# Fitting a nanobody to the UPF0235 protein ENW02_01450

A leucine in a surface loop is the landmark of this site, approached by a nanobody's framework, CDR2 and CDR3 alike. It belongs to the target, the UPF0235 protein ENW02_01450 from a Candidatus Woesearchaeota archaeon. Every structure and binding effect described here is computed, and none has been measured.

Target sequence: MKIVTVKIKPNASETKILSQNENKLEVAVAAPPEQNKANIELLKFLTKHFKSKVKIIRGLHSREKIIKID

Starting nanobody: DVQLVESGGGLVNPGGSLRLSCAASGRTFSKSEMGWFRQAPGKEREFVVAIYKNLVMGDAVSLEGRFTISRDNAKNTVYLQINSLRPEDTAVYYCASRLKPGSGRADSPSSYDYWGQGTLVTVSS

The two are predicted to dock like this:
Amino acid sequence: MKIVTVKIKPNASETKILSQNENKLEVAVAAPPEQNKANIELLKFLTKHFKSKVKIIRGLHSREKIIKID
Amino acid sequence: DVQLVESGGGLVNPGGSLRLSCAASGRTFSKSEMGWFRQAPGKEREFVVAIYKNLVMGDAVSLEGRFTISRDNAKNTVYLQINSLRPEDTAVYYCASRLKPGSGRADSPSSYDYWGQGTLVTVSS
Repeated sequence: MKIVTVKIKPNASETKILSQNENKLEVAVAAPPEQNKANIELLKFLTKHFKSKVKIIRGLHSREKIIKID
Repeated sequence: DVQLVESGGGLVNPGGSLRLSCAASGRTFSKSEMGWFRQAPGKEREFVVAIYKNLVMGDAVSLEGRFTISRDNAKNTVYLQINSLRPEDTAVYYCASRLKPGSGRADSPSSYDYWGQGTLVTVSS
């Protein structure tokens, strides 16, 4: 179980990790920031990347989010 | 059409736990975005947590891991496990669904297409 801070850059051409350290990720997200679309795309991407369940636990409407990784 | 039926509410002592269930009917359960909301007496409806497939979306630091959403696709059911219950958790808890994931904010009640009638949780001393 791990908590990370994720800063997103929405409206990208593809979803990918831009930078990473132990406690922080910066992720380009291929979706608009509104209407939960970026959140769903981010969580799909991180689930595959970490091969674990991931959850947004804070920052639902913010470009800086707190993510719990199981 | 989707019908949602909540259950599992009741009267509990502070510090107790409840598991709420939301049974969904309809062929598209596995593709639906599901949310839990609650409404305390005299207050506006409050977002608790949402789930799409296994993707969980919360935004309430005050809930601090006391509320856990899960789903069982074989039973077309979403659960809300509530631990360390407090009097301020007293509310009617509602399950809601949206057929098009990402078609609205997870925490906006007006963006959900279907609603259950609610199950009452009362926390007393």

Residues are numbered sequentially along each chain, without an antibody numbering scheme. The landmark is target Leu60, flanked by His61 and a strand that includes Lys55 to Arg58. Nearby lie target Gln35 and a helix bearing Asn36, Ile40 and Leu43. All mutations are in the binder, and each mutant is compared with the working design, the best one up to that point.

## M57S/R98M

Problem: Binder Met57 in CDR2 rests against target Leu43 and Leu60, while Arg98 in CDR3 grazes target Asn36. What happens with serine and methionine in their places?

Solution: Predicted affinity falls sharply, and the mutant is set aside. It has no reliable pose. Serine probably leaves a hydrophobic gap between the leucines, though the two mutations cannot be judged separately.

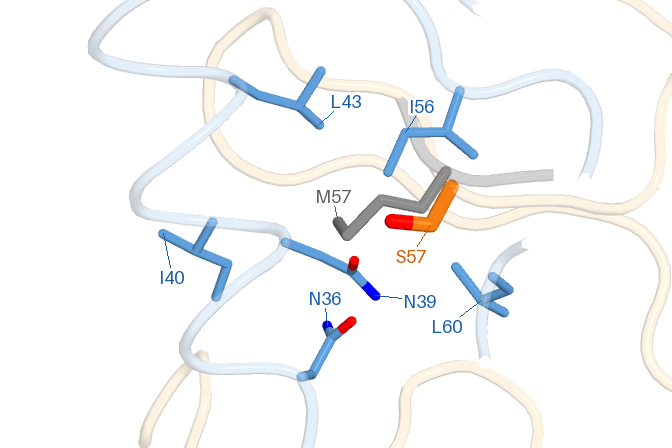
M57S laid onto the earlier design's pose near target Leu43 and Leu60, with the old side chain gray, the new one orange and target residues blue. Only one of the repeated predictions is pictured each time, with dashes for its possible hydrogen bonds; the text follows the consensus of the predictions, so the two can differ.

## A106S

Problem: Binder Ala106 in CDR3 only brushes target Asn36. What does adding a hydroxyl do?

Solution: The mutant ranks lower, so alanine stays. The model cannot place the binder with confidence, and the faint original contact does little to explain why.

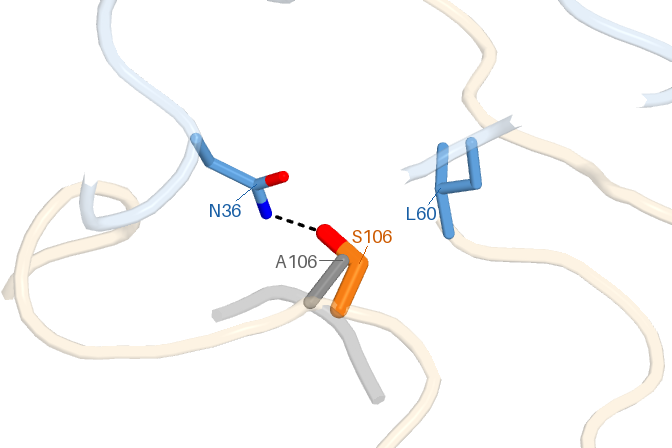
A106S beside target Asn36 and Leu60.

## R98G/G102F

Problem: In CDR3, binder Arg98 skims target Asn36, and Gly102 lies lightly against target Gln35, Asn36, Lys37 and Ile40. How does the loop respond to losing one large side chain and gaining another?

Solution: This mutant is predicted to bind far more weakly and is dropped. No dependable pose emerges. Phenylalanine may crowd the start of the target helix, or the new glycine may loosen the loop.

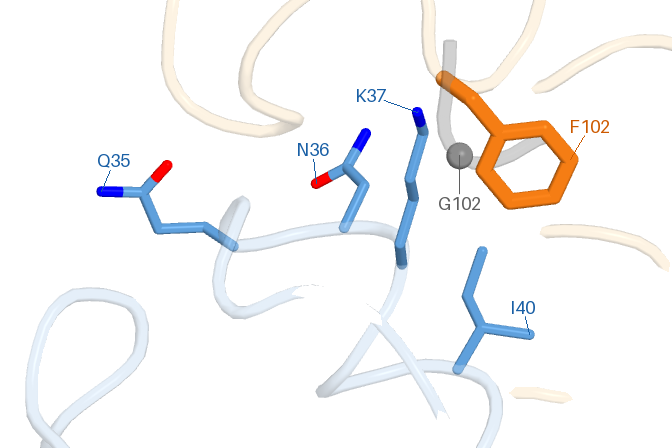
G102F near target Gln35, Asn36, Lys37 and Ile40.

## V56I

Problem: Binder Val56 in CDR2 leans on target Lys55 and forms a backbone hydrogen bond with target Ile56. Does one more carbon matter?

Solution: Predicted affinity rises, and V56I enters the working design. Both contacts persist. Isoleucine keeps the branched shape that suits a strand and plausibly covers more of the lysine's hydrocarbon stem.

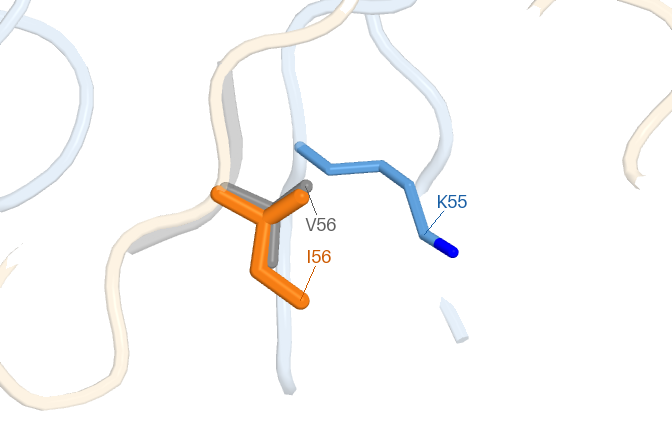
V56I against target Lys55.

## G58M

Problem: Binder Gly58 in CDR2 also pairs its backbone with target Ile56. What follows when it becomes methionine?

Solution: The mutant comes out ahead in the prediction and is carried forward. The original bond remains, binder Ala60 adds a backbone hydrogen bond with target Ile57, and binder Arg105 now lies against target Gln35. Methionine itself gains no contact, so it may act indirectly by settling the paired backbones.

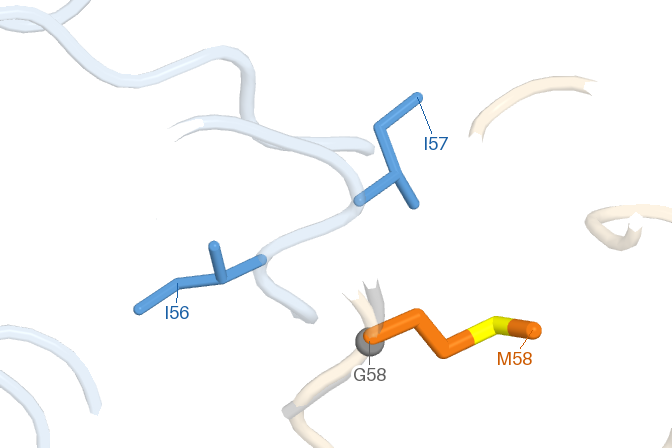
G58M alongside target Ile56 and Ile57.

## D59N/S103A/A106F

Problem: Binder Asp59 touches target Leu60 and hydrogen-bonds to the backbone of target Gly59 and Leu60. Binder Ser103 has a backbone hydrogen bond to target Gln35, and Ala106 just reaches target Asn36 and Leu60. What is the effect of asparagine, alanine and phenylalanine here?

Solution: The combination is computed to be strongly unfavorable and is discarded. Its pose is uncertain. Asparagine may accept backbone hydrogen bonds less well than charged aspartate, and phenylalanine may lack room, but neither is tested alone.

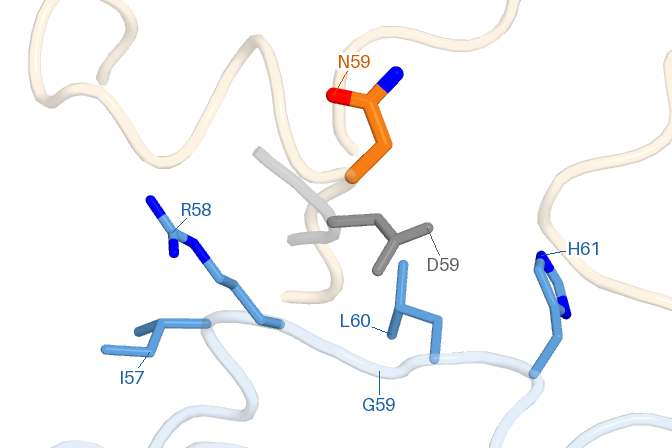
D59N by target Arg58, Gly59, Leu60 and His61.

## Y52I/R105H

Problem: Binder Tyr52 in CDR2 covers target Ile40. Binder Arg105 lies along target Gln35 and His61, hydrogen-bonding to the latter. How do isoleucine and histidine compare?

Solution: They rank far lower, leaving the working design unchanged. The prediction gives no trustworthy arrangement. Both replacements are shorter, so either might fail to reach its partners.

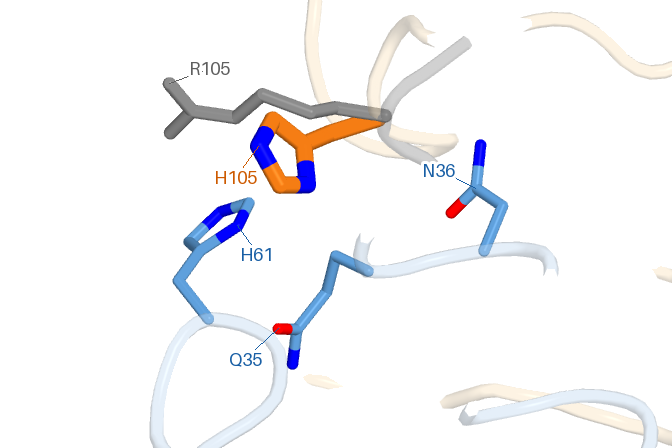
R105H near target Gln35, Asn36 and His61.

## R98L/R105Y

Problem: Binder Arg98 now has no lasting hold on the target, while Arg105 still contacts target Gln35 and His61. What comes of exchanging these charges for leucine and tyrosine?

Solution: The mutant is predicted to bind more tightly and becomes the working design. Binder Leu98 makes no consistent contact. Tyr105 gives up the hydrogen bond to target His61 but lies against both partners and bonds to the backbone of target Gln35. Binder Gly102 also gains a backbone hydrogen bond to target Lys37. A flat ring with a polar tip seems to suit this spot, although this pair alone cannot assign the credit.

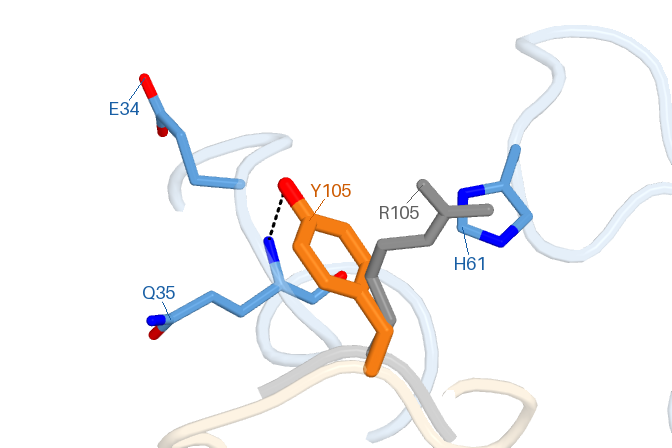
R105Y with target Glu34, Gln35 and His61.

## L55H/G104H/D107Q

Problem: Binder Leu55 in CDR2 sits on target Leu43 and Lys44. In CDR3, Gly104 pairs its backbone with target Asn36, and Asp107 touches target Leu60 and hydrogen-bonds to His61. How do two histidines and a glutamine fare?

Solution: They come out far behind in the prediction and are not kept. No convincing pose is found. Polar histidine is probably a poor match for the greasy helix patch, but all three contact points change at once.

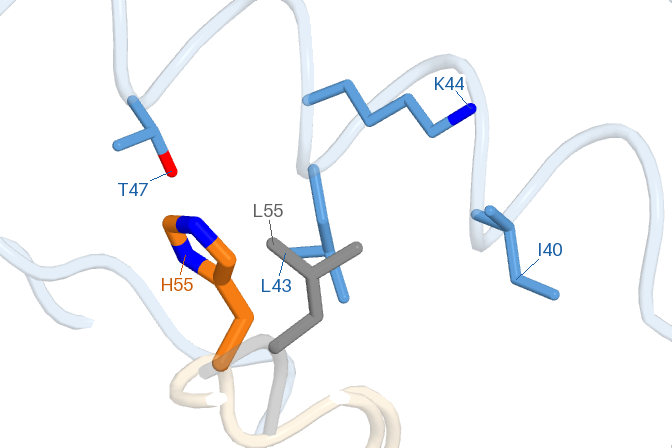
L55H laid onto the earlier design's pose near target Ile40, Leu43, Lys44 and Thr47.

## G104T

Problem: Binder Gly104 shares a backbone hydrogen bond with target Asn36. What does threonine do in its place?

Solution: Predicted affinity falls, so glycine is retained. Threonine only grazes target Asn36. Hydrogen bonds from binder Glu33 to target Asn36 and from binder Gly102 to target Lys37 also disappear, suggesting that a side chain here distorts the loop.

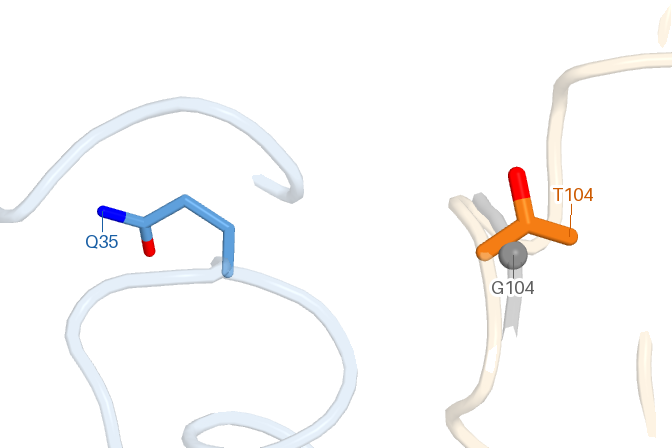
G104T next to target Gln35.

## D59W/S103E/G104Q

Problem: Binder Asp59 holds the backbone of target Gly59 and Leu60, while the backbones of binder Ser103 and Gly104 bond to target Gln35 and Asn36. What happens when all three grow larger?

Solution: The mutant ranks much lower and is abandoned. Its placement is unreliable. Tryptophan cannot accept hydrogen bonds as aspartate does, and Gly104 is replaced again, so either mutation could contribute, as could the new glutamate.

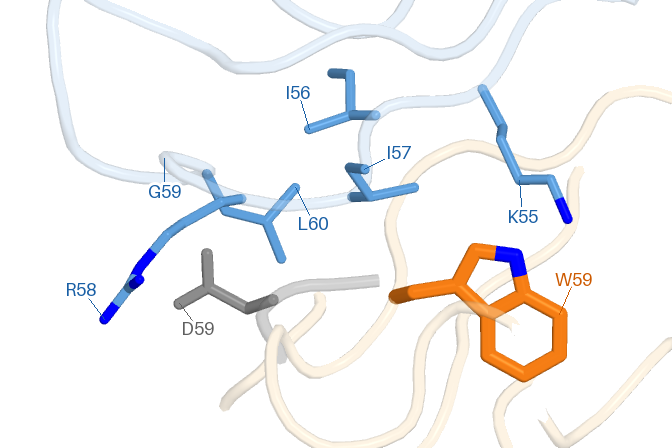
D59W laid onto the earlier design's pose beside target Ile57, Arg58, Gly59 and Leu60.

## K100R

Problem: Binder Lys100 in CDR3 has no regular partner on the target. Does arginine behave differently?

Solution: Predicted affinity is about the same, and the working design keeps lysine. Arginine finds no partner either, as might be expected when one positive charge replaces another away from the interface.

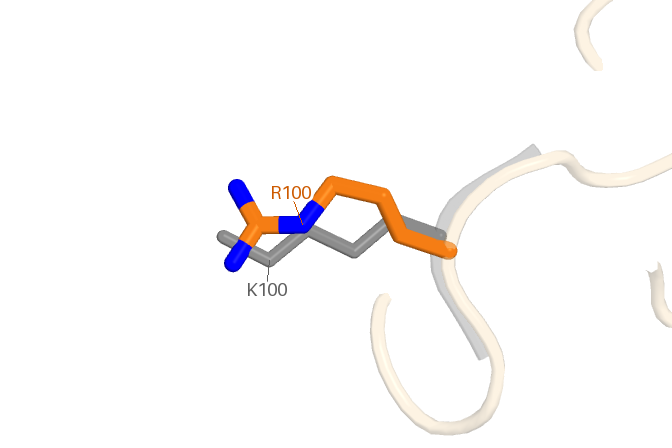
K100R, with no target residue close enough to be drawn.

## E33L/K100R/S103M

Problem: Binder Glu33 in CDR1 hydrogen-bonds to target Asn36, Lys100 is free of the target, and Ser103 bonds through its backbone to target Gln35. What do leucine, arginine and methionine do together?

Solution: The set is computed to be favorable, and all three mutations join the working design. Both old bonds are lost: binder Leu33 only brushes target Asn36, Met103 skims target Gln35 and Lys37, and Arg100 stays free. However, the backbones of binder Pro101, Gly104 and Ala106 gain hydrogen bonds to target Asn36, as though CDR3 closes around it. Since K100R alone was neutral, E33L, S103M or the combination is the likelier cause.

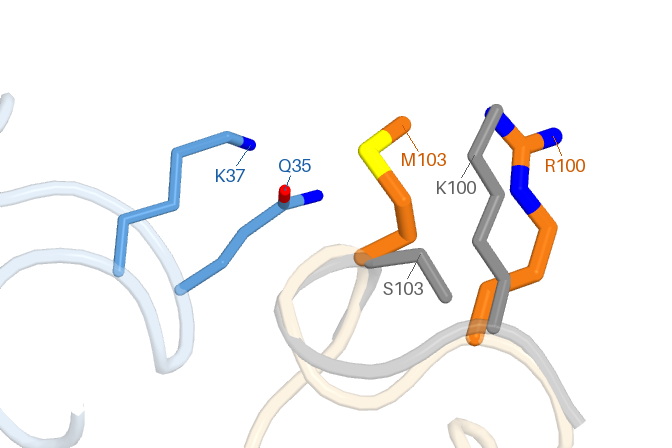
S103M and K100R, with target Gln35 and Lys37.

## M58Q

Problem: Binder Met58 meets target Ile56 through a backbone hydrogen bond. How does glutamine, similar in length but polar, compare?

Solution: It is predicted to bind more weakly, and methionine stays. The backbone bond survives, so the contacts do not explain the difference. A less polar side chain may simply sit better here.

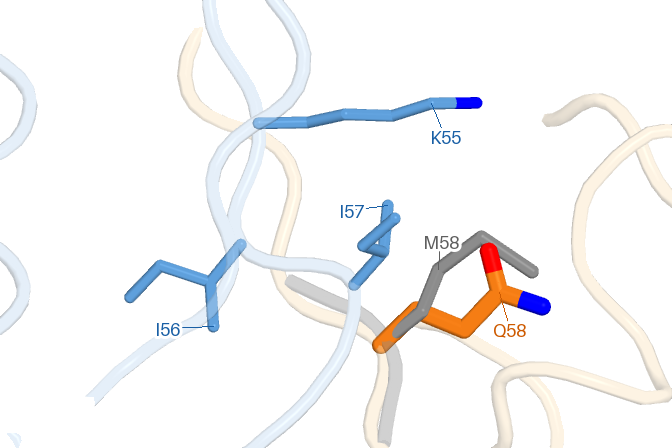
M58Q near target Lys55, Ile56 and Ile57.

## M58I

Problem: Binder Met58 still pairs its backbone with target Ile56. What about isoleucine, which is hydrophobic and branched?

Solution: Predicted affinity falls steeply, and the mutation is rejected. Yet isoleucine keeps the bond and even adds contact with target Ile57, so the contacts again offer no explanation. Taken with glycine and glutamine, this suggests a preference for a side chain that is both nonpolar and unbranched.

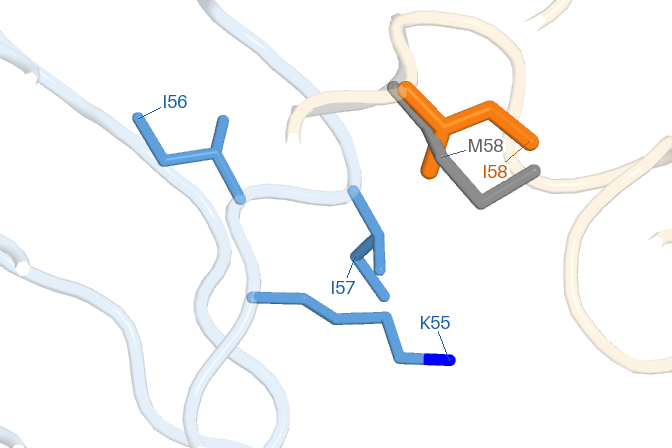
M58I near target Lys55, Ile56 and Ile57.

## G104R

Problem: The backbone of binder Gly104 now bonds to both the backbone and the side chain of target Asn36. What changes with arginine?

Solution: The mutant comes out far behind in the prediction, so glycine remains. Arginine merely grazes target Gln35 and Asn36. Binder Gly102 trades its bond to target Lys37 for one to the Asn36 backbone, Tyr105 bonds to the backbone of target Pro33, and Ala106 loses its bond to target Asn36. As with threonine, the loop appears to shift to make room for a side chain.

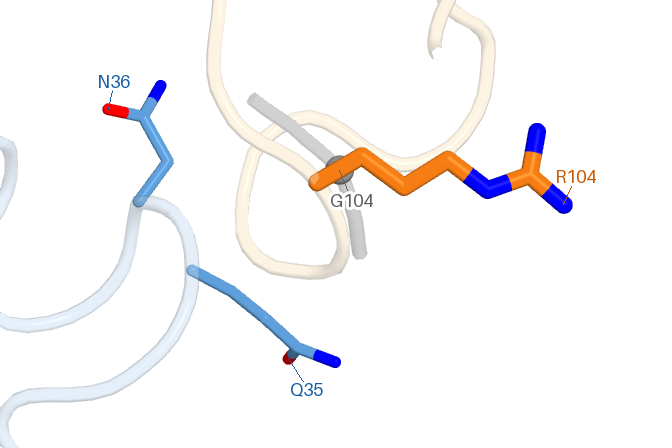
G104R beside target Gln35 and Asn36.

## Y105R

Problem: Binder Tyr105 lies against target Gln35 and His61 and hydrogen-bonds to the Gln35 backbone. What does restoring the original arginine do?

Solution: This mutant ranks lower, and tyrosine is kept. Arginine touches both partners but lacks the bond to the target Gln35 backbone, and binder Gly102 loses its bond to target Lys37. This single mutation supports a contribution from tyrosine to the earlier R98L/R105Y gain.

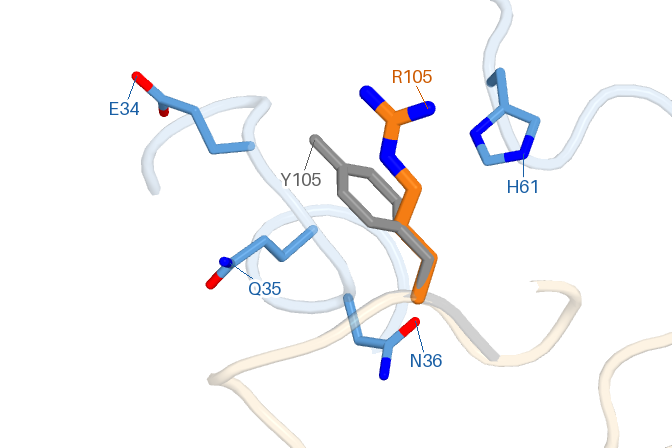
Y105R among target Glu34, Gln35, Asn36 and His61.

## E33L/V56I/G58M/R98L/K100R/S103M/R105Y

The best design overall carries these mutations. It is predicted to bind far more tightly than the starting nanobody, and its interface is modelled with confidence.

Final nanobody: DVQLVESGGGLVNPGGSLRLSCAASGRTFSKSLMGWFRQAPGKEREFVVAIYKNLIMMDAVSLEGRFTISRDNAKNTVYLQINSLRPEDTAVYYCASLLRPGMGYADSPSSYDYWGQGTLVTVSS

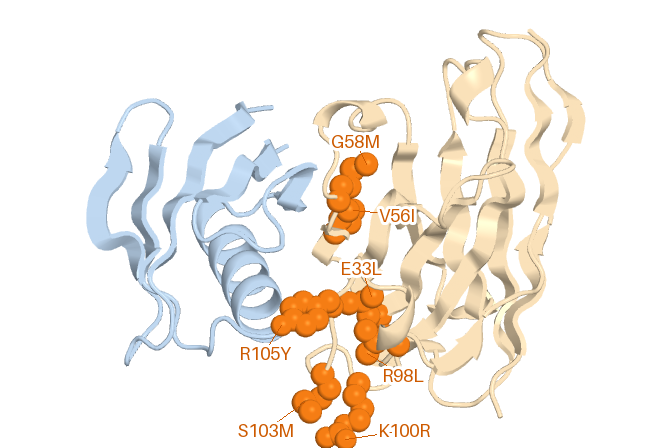
The whole final complex, with the target pale blue, the binder pale orange and side chains that differ from the start as orange spheres.

## What does this target want from a binder?

Along the target strand, the predictions favor backbone pairing: binder Ile56 and Met58 with target Ile56, and binder Ala60 with target Ile57. Position 56 prefers isoleucine to valine, and position 58 prefers methionine to glycine, glutamine or isoleucine. In the final model, binder Val61 rests on target Ile57 and Arg58, and Glu64 forms salt bridges with target Lys55 and Lys68, though neither was varied.

Around target Leu60, the models place hydrophobic binder Phe47 and Met57, with Asp59 bonding to the loop backbone and Asp107 to target His61. Binder Tyr52 and Leu55 cover the helix at target Ile40, Leu43 and Lys44. Phe47 was never mutated and the others changed only in combinations, all computed to be strongly unfavorable, so keeping them is prudent but their individual worth is uncertain.

At target Gln35, Asn36 and Lys37, the predictions favor a CDR3 that bonds through its backbone, with glycine at 104, alanine at 106 and tyrosine bridging target Gln35 and His61 from 105. They argue against adding a side chain at 104 or a hydroxyl at 106 and, less certainly, against bulk at 102 or replacing the hydrophobic residues of CDR2 with polar ones.